The starting design was a 68-residue minibinder that laid two helices against a mannose-6-phosphate isomerase type II C-terminal domain-containing protein from a Chloroflexota bacterium. Its second helix ran across the target's strands, while its first rested on a neighboring loop.

Target sequence: MAGSSDVTVESALTSTGPSALAEPYLERIAKPWGEELILTRGAHSVVKMLRIRPHCRLSLQYHRHKHESLMLLDGGALLSLGANTRRLRREPLVAGVRRDIRAGMLHRLSAGASGADILEVASRLPGDAEDIVRLADDYGRAPSAESRALSTD

Starting binder: SLKEEIKELEEILEMAKQGNKEFVEEDKKYEGEEKEYLEFLVDMGSIALALFSERMNAVIEKKKELLQ

Here is the predicted structure of the unmutated complex.
């Protein structure tokens, strides 16, 4: 018997969508909401697969310098996007339709009942640990005075 | 069905190609410093489309193999 999941033949057949394919990757980074797979690193760009578990969401965040293009590959997700917390709009991602996020724009990805695989192409940064500013996070990762400074703007 | 799933995936792939084509045409209307940013985004979107297309075609081919 396959683990405690009790996977059926029908379940195995439905797993042949885009999310079921083995993805060659350079690096896998575990996240509390799922995982990131780094697929390539170019001179000016980084390509990732964001694999978001069902009903999980990323932090509400912006990047100081990074620009991103996102494209839903499989599953379903909502993109919250706006210049500040008062102007956030929520919209479903449509598979194959790119969405661009300029540095400074607040955004959050929220996966639905099927989870989501989202392709991200982003500008490459020399050091990226301080590029992200989180305003809200389900997993306790939202710092700090910088987040408060943004929200007072 | 697998046939319906394959058709849907092929339609999504065509929609992605058309959307990128329309974005590239829209970019030609901008000038100045905003144009440099938009050219950067066109490059990023083209990379995303290429990778999306590669993965989508692999899934389509796998599903076609299952029909045999």
């Amino acid at each position: 018997m396959a683990g405690s999941s009790d996977v059926t033949v029908e379940s195995a057949l439905t797993s042949t969508g885009p999310s079921a394919l083995a993805e060659p990757y350079l690096e896998r980074i575990a996240k509390p909401w799922g995982e990131e797979l780094i697929l390539t690193r170019g001179a000016h760009s980084v390509v990732k697969m964001l694999r978001i578990r069902p009903h999980c969401r990323l932090s509400l965040q912006y990047h100081r310098h990074k620009h991103e293009s996102l494209m839903l590959l499989d599953g379903g997700a909502l993109l919250s996007l706006g210049a500040n917390t008062r102007r956030l709009r929520r919209e479903p991602l449509v598979a194959g339709v790119r969405r661009d996020i300029r540095a400074g724009m607040l955004h959050r990805l929220s996966a639905g009942a099927s989870g989501a695989d989202i392709l991200e192409v982003a500008s490459r940064l020399p050091g990226d640990a301080e590029d992200i500013v989180r305003l809200a996070d389900d997993y306790g990762r939202a710092p700090s005075a910088e987040s408060r400074a943004l929200s007072t703007d | 069905s697998l046939k319906e799933e394959i058709k849907e995936l092929e339609e999504i792939l065509e929609m992605a190609k058309q959307g990128n084509k329309e974005f590239v045409e829209e970019d030609k209307k901008y000038e100045g410093e905003e144009k440099e940013y938009l050219e950067f985004l066109v490059d990023m979107g083209s990379i995303a489309l290429a990778l999306f297309s590669e993965r989508m075609n692999a899934v389509i081919e796998k599903k076609k193999e299952l029909l045999q």

All structures and outcomes here were computed rather than measured, and real binding may differ.

The first variant was L41M/R55Y, both in the second helix. Binder Leu41 had touched target Asp100 and made a backbone hydrogen bond to Arg98; binder Arg55 had met target Met49 and Leu73 and formed a salt bridge with Asp117. Predicted affinity increased greatly, and both swaps were kept. Met41 reached target His67 as well as Asp100, and Tyr55 lay against Leu73. Better packing may have outweighed the lost polar bonds, though neither swap can be credited alone.

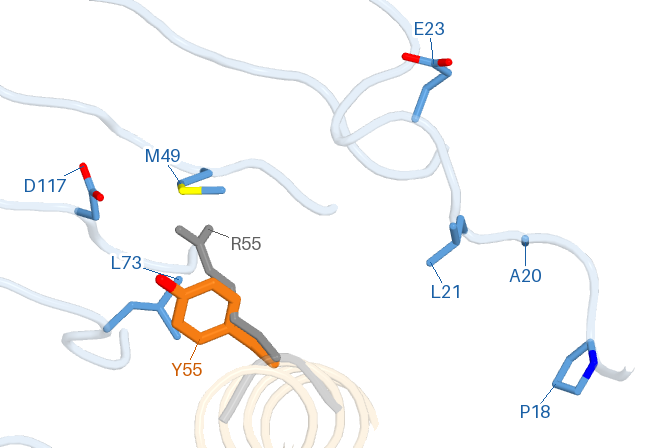
R55Y near target Met49, Leu73 and Asp117, with the old side chain gray, the new one orange and target residues blue. Each close-up shows one of several predicted models, with close polar atoms joined by dashes; the discussion ignores those that don't recur across predictions.

Y37Q/I47F changed binder Tyr37, which leaned on target His67 and Arg102, and binder Ile47, which touched target Val121. The pair was predicted to destabilize the complex severely and was dropped. No reliable placement emerged, so contacts cannot show which swap was responsible.

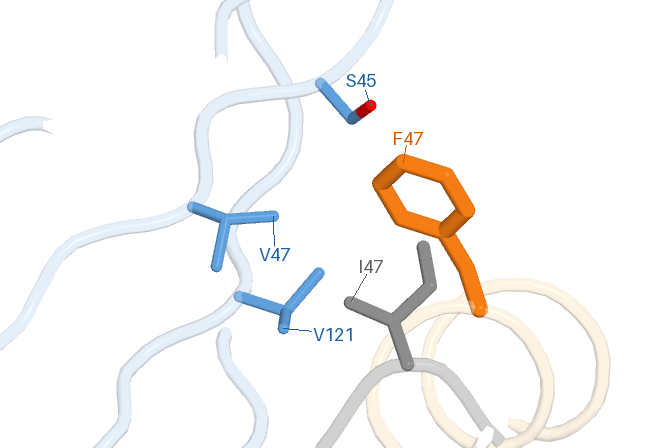
I47F beside target Ser45, Val47 and Val121.

Y37T/M41R replaced the same tyrosine along with binder Met41, the neighbor of target His67 and Asp100. Predicted affinity decreased sharply, and neither swap was retained. The binder's position was uncertain; losing the ring and adding a charge near target His67 could both have contributed.

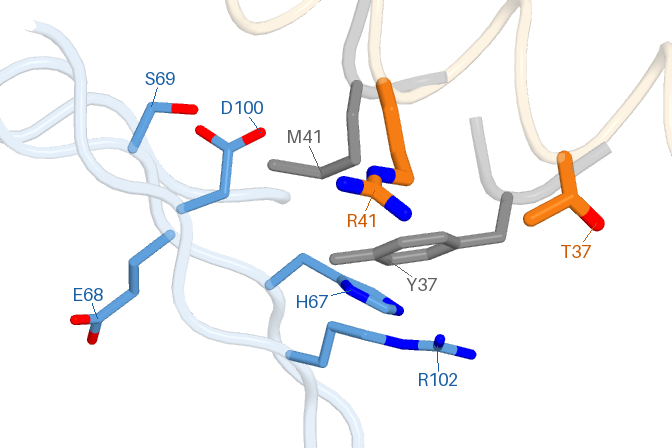
Y37T/M41R with target His67, Asp100 and Arg102.

M41L/Y55M restored the binder's original leucine in place of Met41 and exchanged Tyr55, which covered target Leu73. This was predicted to impair binding greatly and was set aside. Leu41 regained the backbone bond to target Arg98 but lost His67, while Met55 touched target Pro18 and Leu73. The His67 contact, the ring at binder position 55, or both probably mattered.

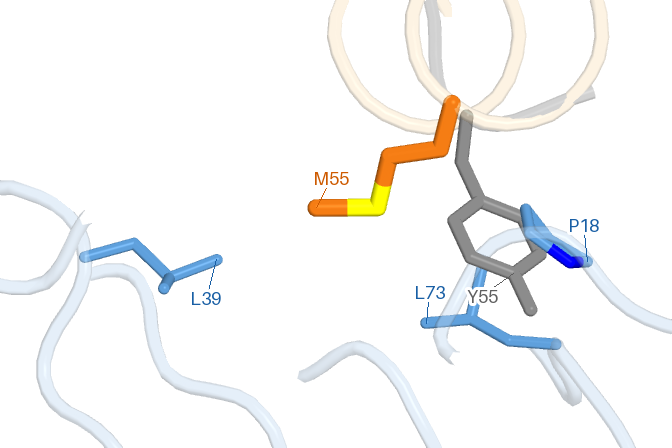
Y55M near target Pro18, Leu39 and Leu73, with the old binder overlaid on the new pose.

In M44L/Y55F, the outgoing binder residues were Met44, against target Val121 and Ala122, and Tyr55, against Leu73. The variant was predicted to stabilize the complex and became the best design so far. Leu44 added target His67 to its neighbors, and Phe55 settled among target Leu21, Leu39, Met49 and Leu73. Broader packing was a plausible cause, but this comparison did not separate the swaps.

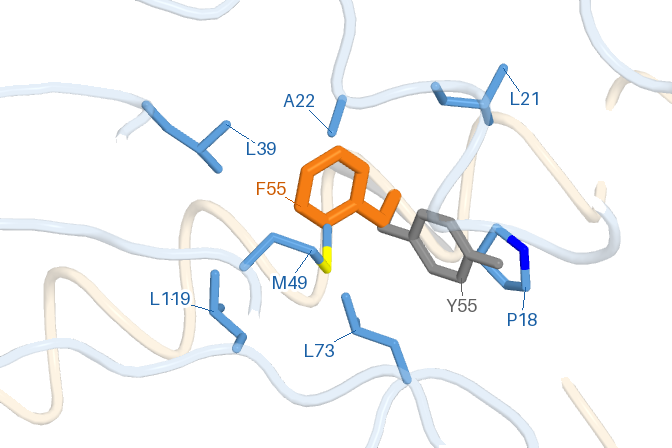
Y55F among target Leu21, Leu39, Met49 and Leu73, with the old binder overlaid on the new pose.

A16D/F23D altered the binder's first helix, where Ala16 sat against target Gly96 and Phe23 against Arg98. A large decrease in predicted affinity ruled it out. The model gave no dependable arrangement. Aspartate may be costly to bury against the target loop, and it lacks a flat face to lay along an arginine.

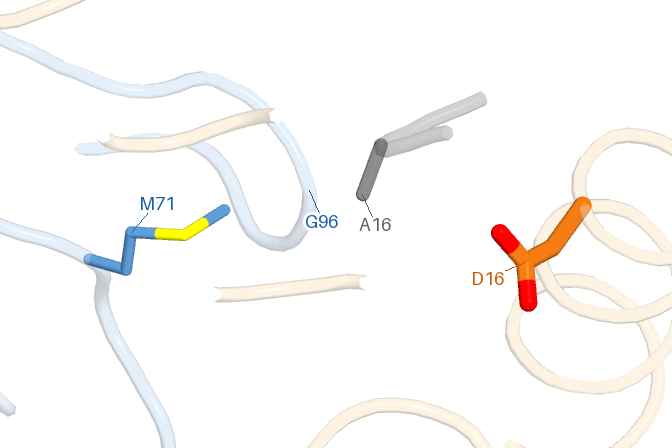
A16D near target Met71 and Gly96, with the variant overlaid on the earlier pose.

M41E/A48L swapped binder Met41, next to target His67 and Asp100, and binder Ala48, next to target Met71 and Val121. It was predicted to destabilize the complex greatly and was discarded. The binder sat differently, with neither new residue holding a consistent contact. Glutamate may have been repelled by Asp100, or leucine may have overfilled the alanine's space.

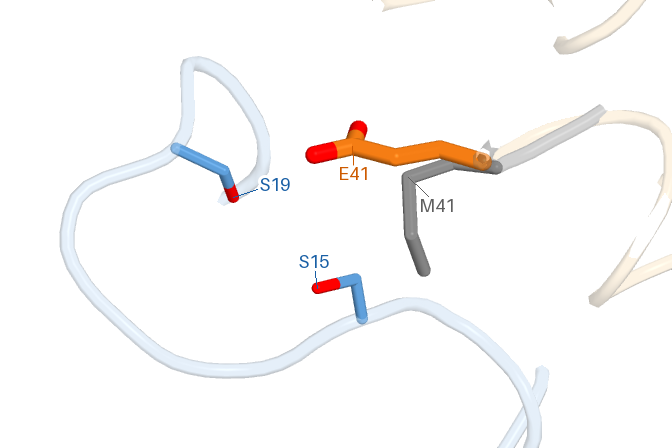
M41E with target Ser15 and Ser19, the old binder overlaid on the new pose.

N20W/Y37D replaced binder Asn20, hydrogen-bonded to target Arg98, and binder Tyr37, against target His67 and Arg102. Together they were predicted to impair binding severely, and neither stayed. Without a trustworthy pose, the tryptophan's bulk could not be distinguished from the tyrosine's loss as a cause.

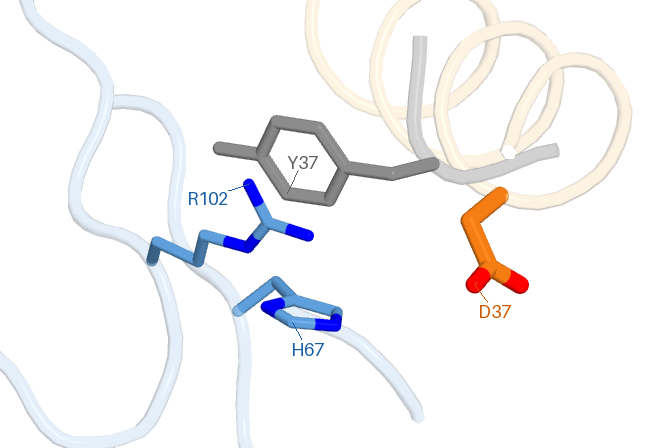
Y37D beside target His67 and Arg102, with the variant overlaid on the earlier pose.

Y37L/I47W again changed Tyr37, together with Ile47, the binder's contact to target Val121. Predicted affinity decreased steeply, leaving the best design so far unchanged. The binder found no convincing position. Leucine may be a poor substitute for the ring, or tryptophan too large for the strand surface.

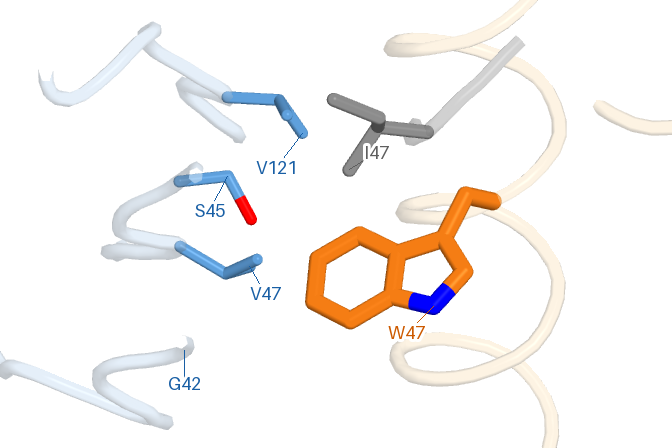
I47W near target Gly42, Ser45, Val47 and Val121.

M41R changed only the binder methionine lying against target His67 and Asp100. This single swap was predicted to destabilize the complex greatly and was rejected. Arg41 merely grazed Asp100, and the binder shifted, its Glu33 replacing Glu34 in a salt bridge to target Arg102. Despite the nearby acid, the site appears to favor neutral packing over a complementary charge.

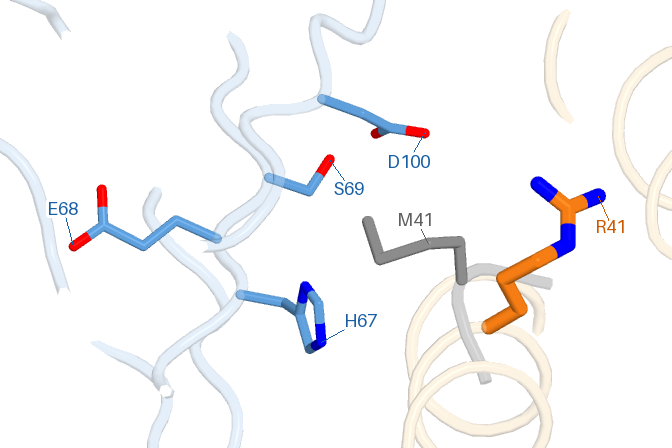
M41R with target His67, Glu68, Ser69 and Asp100.

Y37D alone replaced the binder ring resting on target His67 and Arg102. Predicted affinity decreased greatly, so Tyr37 stayed. No reliable complex was obtained. A possible charge pair with Arg102 apparently could not replace the broad aromatic surface, whose loss may also have hurt the earlier paired swaps.

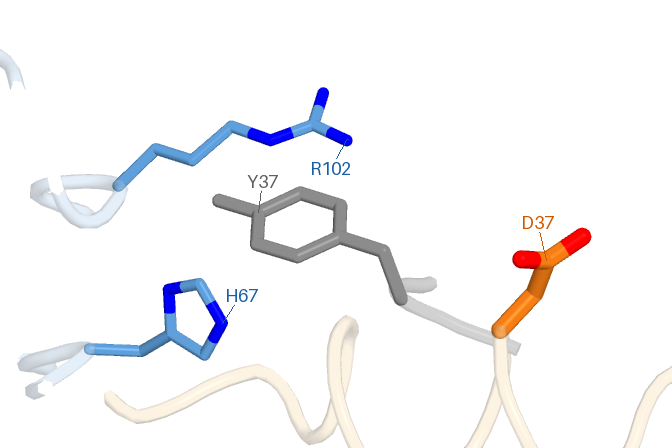
Y37D and target His67 and Arg102, with the variant superimposed on the earlier pose.

F55Y returned a hydroxyl to binder Phe55, which lay among target Leu21, Leu39, Met49 and Leu73. The swap was predicted to improve binding and was carried forward. Tyr55 retained just Leu21 and Leu73, so the contacts do not explain the gain. This design differed from the first variant only by M44L, which points to Leu44 as the useful half of M44L/Y55F.

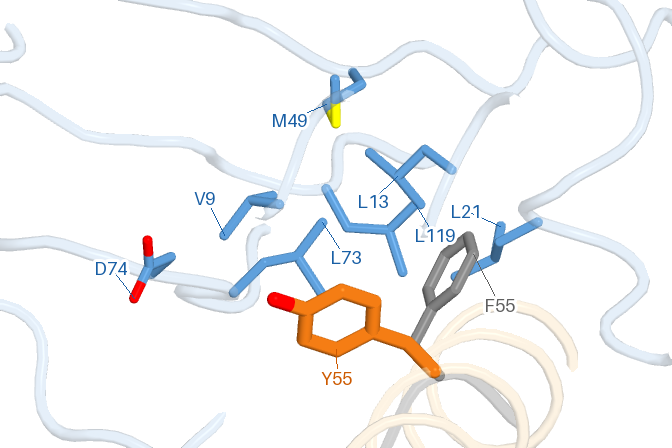
F55Y near target Leu21, Met49, Leu73 and Asp74.

Y37E/Y55M exchanged two binder tyrosines, one against target His67 and Arg102, the other against Leu21 and Leu73. The combination was predicted to impair binding greatly and went no further. Its placement was unresolved, as with every other replacement of Tyr37, so Met55's share is unknown.

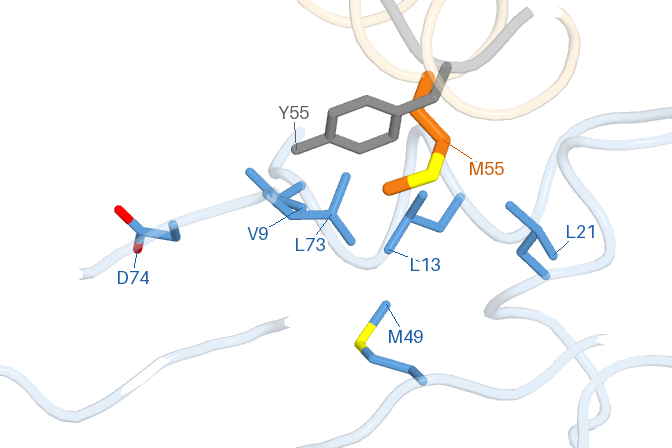
Y55M beside target Leu21, Met49 and Leu73.

L51Y/A58Q changed binder Leu51, which touched target Val47 and Leu119, and binder Ala58, which had no lasting contact. Predicted affinity increased greatly, making this the best design so far. Tyr51 kept the leucine's partners, added target Leu39 and hydrogen-bonded to Thr40. Gln58 rested on target Ala22 and bonded to its backbone. Either or both may have helped by adding a hydrogen bond while extending the packing.

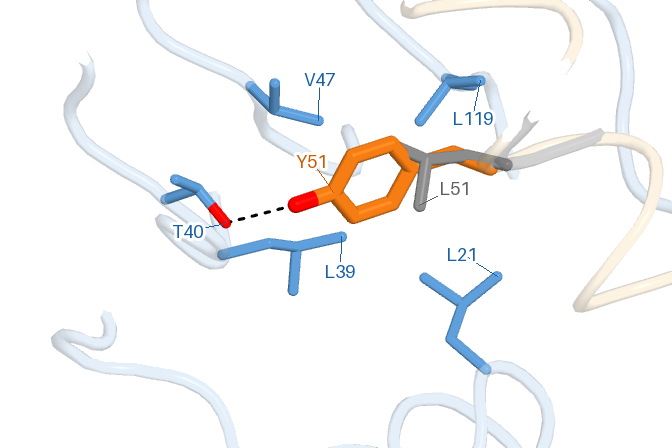
L51Y among target Leu39, Thr40, Val47 and Leu119.

N20K/M41K put lysines at binder Asn20, by then only brushing target Arg98, and binder Met41, against target His67 and Asp100. The pair was predicted to destabilize the complex severely and was not kept. The binder shifted, with Lys20 still marginal and Lys41 touching Asp100 but not His67. The resemblance to M41R suggests that charge at position 41 was again a problem.

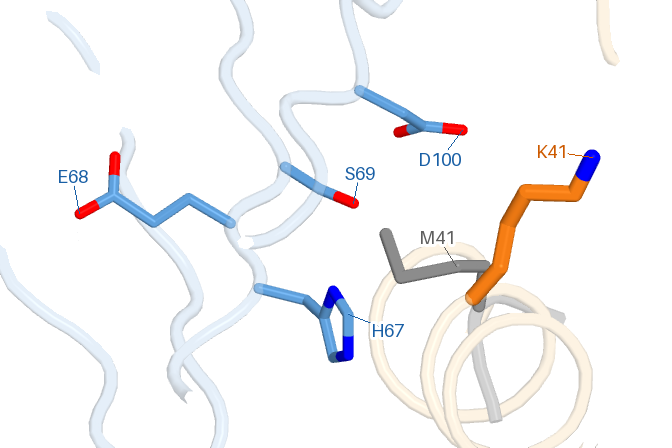
M41K near target His67, Glu68, Ser69 and Asp100.

L44H/Q58N replaced binder Leu44, among target His67, Val121 and Ala122, and binder Gln58, bonded to target Ala22. Predicted affinity decreased sharply, and both swaps were dropped. His44 lost the His67 contact, and Asn58 had no stable partner. Histidine may be too polar for this patch, and asparagine too short to reach the backbone.

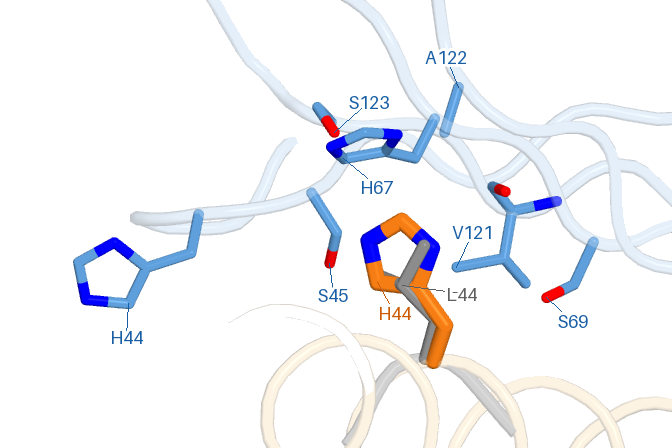
L44H with target His67, Val121 and Ala122.

L44F/Y51F changed the same leucine and binder Tyr51, the hydrogen-bond partner of target Thr40. It was predicted to impair binding greatly and was left behind. Phe44 spread across target Ser45, Ser69, Val121, Ala122 and Ser123 but left His67; Phe51 kept its neighbors without the hydrogen bond. Crowding among the serines or the missing hydroxyl could account for the loss.

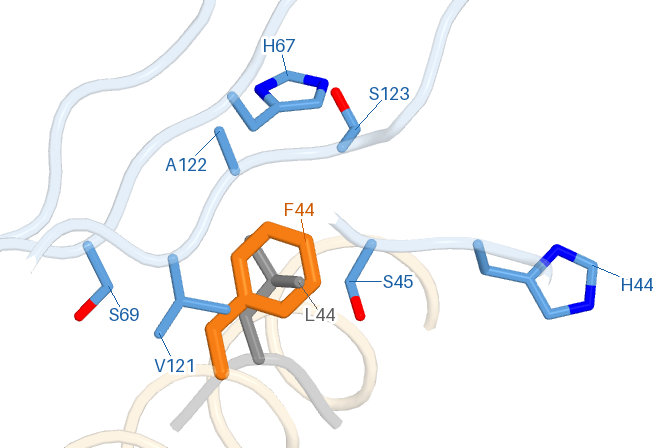
L44F among target Ser45, His67, Ser69, Val121 and Ser123.

E34Q/F52Y altered binder Glu34, a loop residue salt-bridged to target Arg102, and binder Phe52, seated on target Met71, Leu73 and Gly96. A large decrease in predicted affinity followed, and neither was adopted. Gln34 hydrogen-bonded to Arg102, and Tyr52 to the Gly96 backbone, while binder Met15 lost Gly96 and binder Ala48 lost Met71. The new bonds may not have repaid the lost charge pair and disturbed packing.

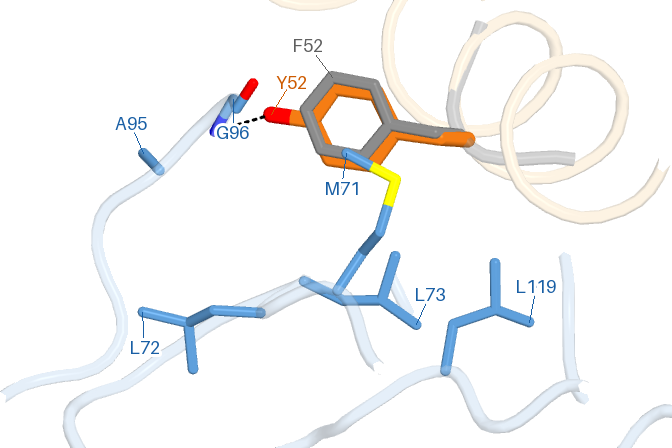
F52Y near target Met71, Leu73 and Gly96.

F23Y added a hydroxyl to binder Phe23, which lay along target Arg98. Predicted affinity decreased, plainly though not drastically, and phenylalanine stayed. Tyr23 kept Arg98 and gained a hydrogen bond to target Asp100, so the contacts offer no clear explanation.

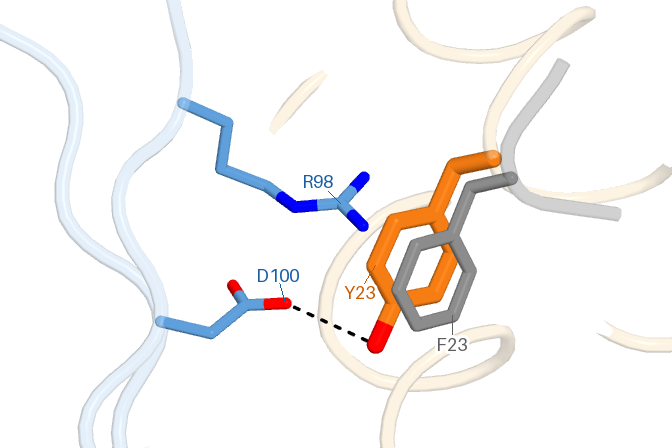
F23Y beside target Arg98 and Asp100.

The best design overall came from the L51Y/A58Q variant and carried L41M/M44L/L51Y/R55Y/A58Q relative to the start. Its predicted affinity was far higher than the starting design's, and its interface was modelled with confidence.

Final binder: SLKEEIKELEEILEMAKQGNKEFVEEDKKYEGEEKEYLEFMVDLGSIALAYFSEYMNQVIEKKKELLQ

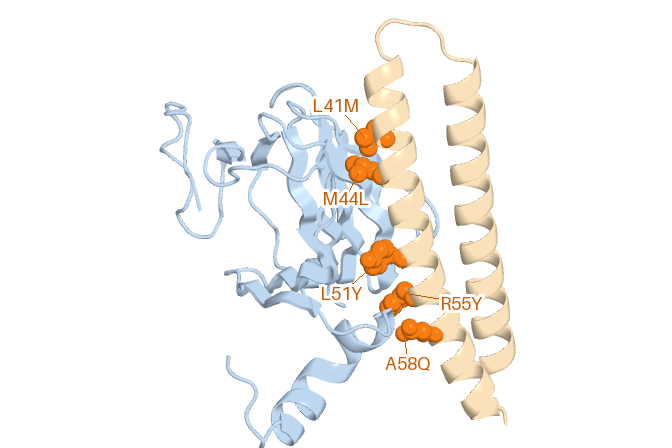
The final complex, with the target pale blue, the binder pale orange and side chains that differ from the start as orange spheres.

The predictions favor a binder whose second helix presents a largely uncharged face to the target's strands. Around target His67, they favor aromatic Tyr37, neutral Met41 and compact Leu44, alongside Phe40, which was never varied. Over target Val121, they suggest keeping binder Ile47 and Ala48 no larger, although bulkier residues appeared only in paired swaps. Farther along, the preferred binder set is Tyr51 bonding to target Thr40, Phe52 and Tyr55 covering target Leu73, and Gln58 reaching the backbone of target Ala22.

At the edges, the predictions favor the binder's small Ala16 against target Gly96, Phe23 along target Arg98, and acidic Glu34 opposite target Arg102. They argue most clearly against removing the ring at binder position 37 or placing a charge at 41. They also caution against judging a swap by added hydrogen bonds, since the variants with tyrosine at binder position 23 or 52 gained them and still lost predicted affinity.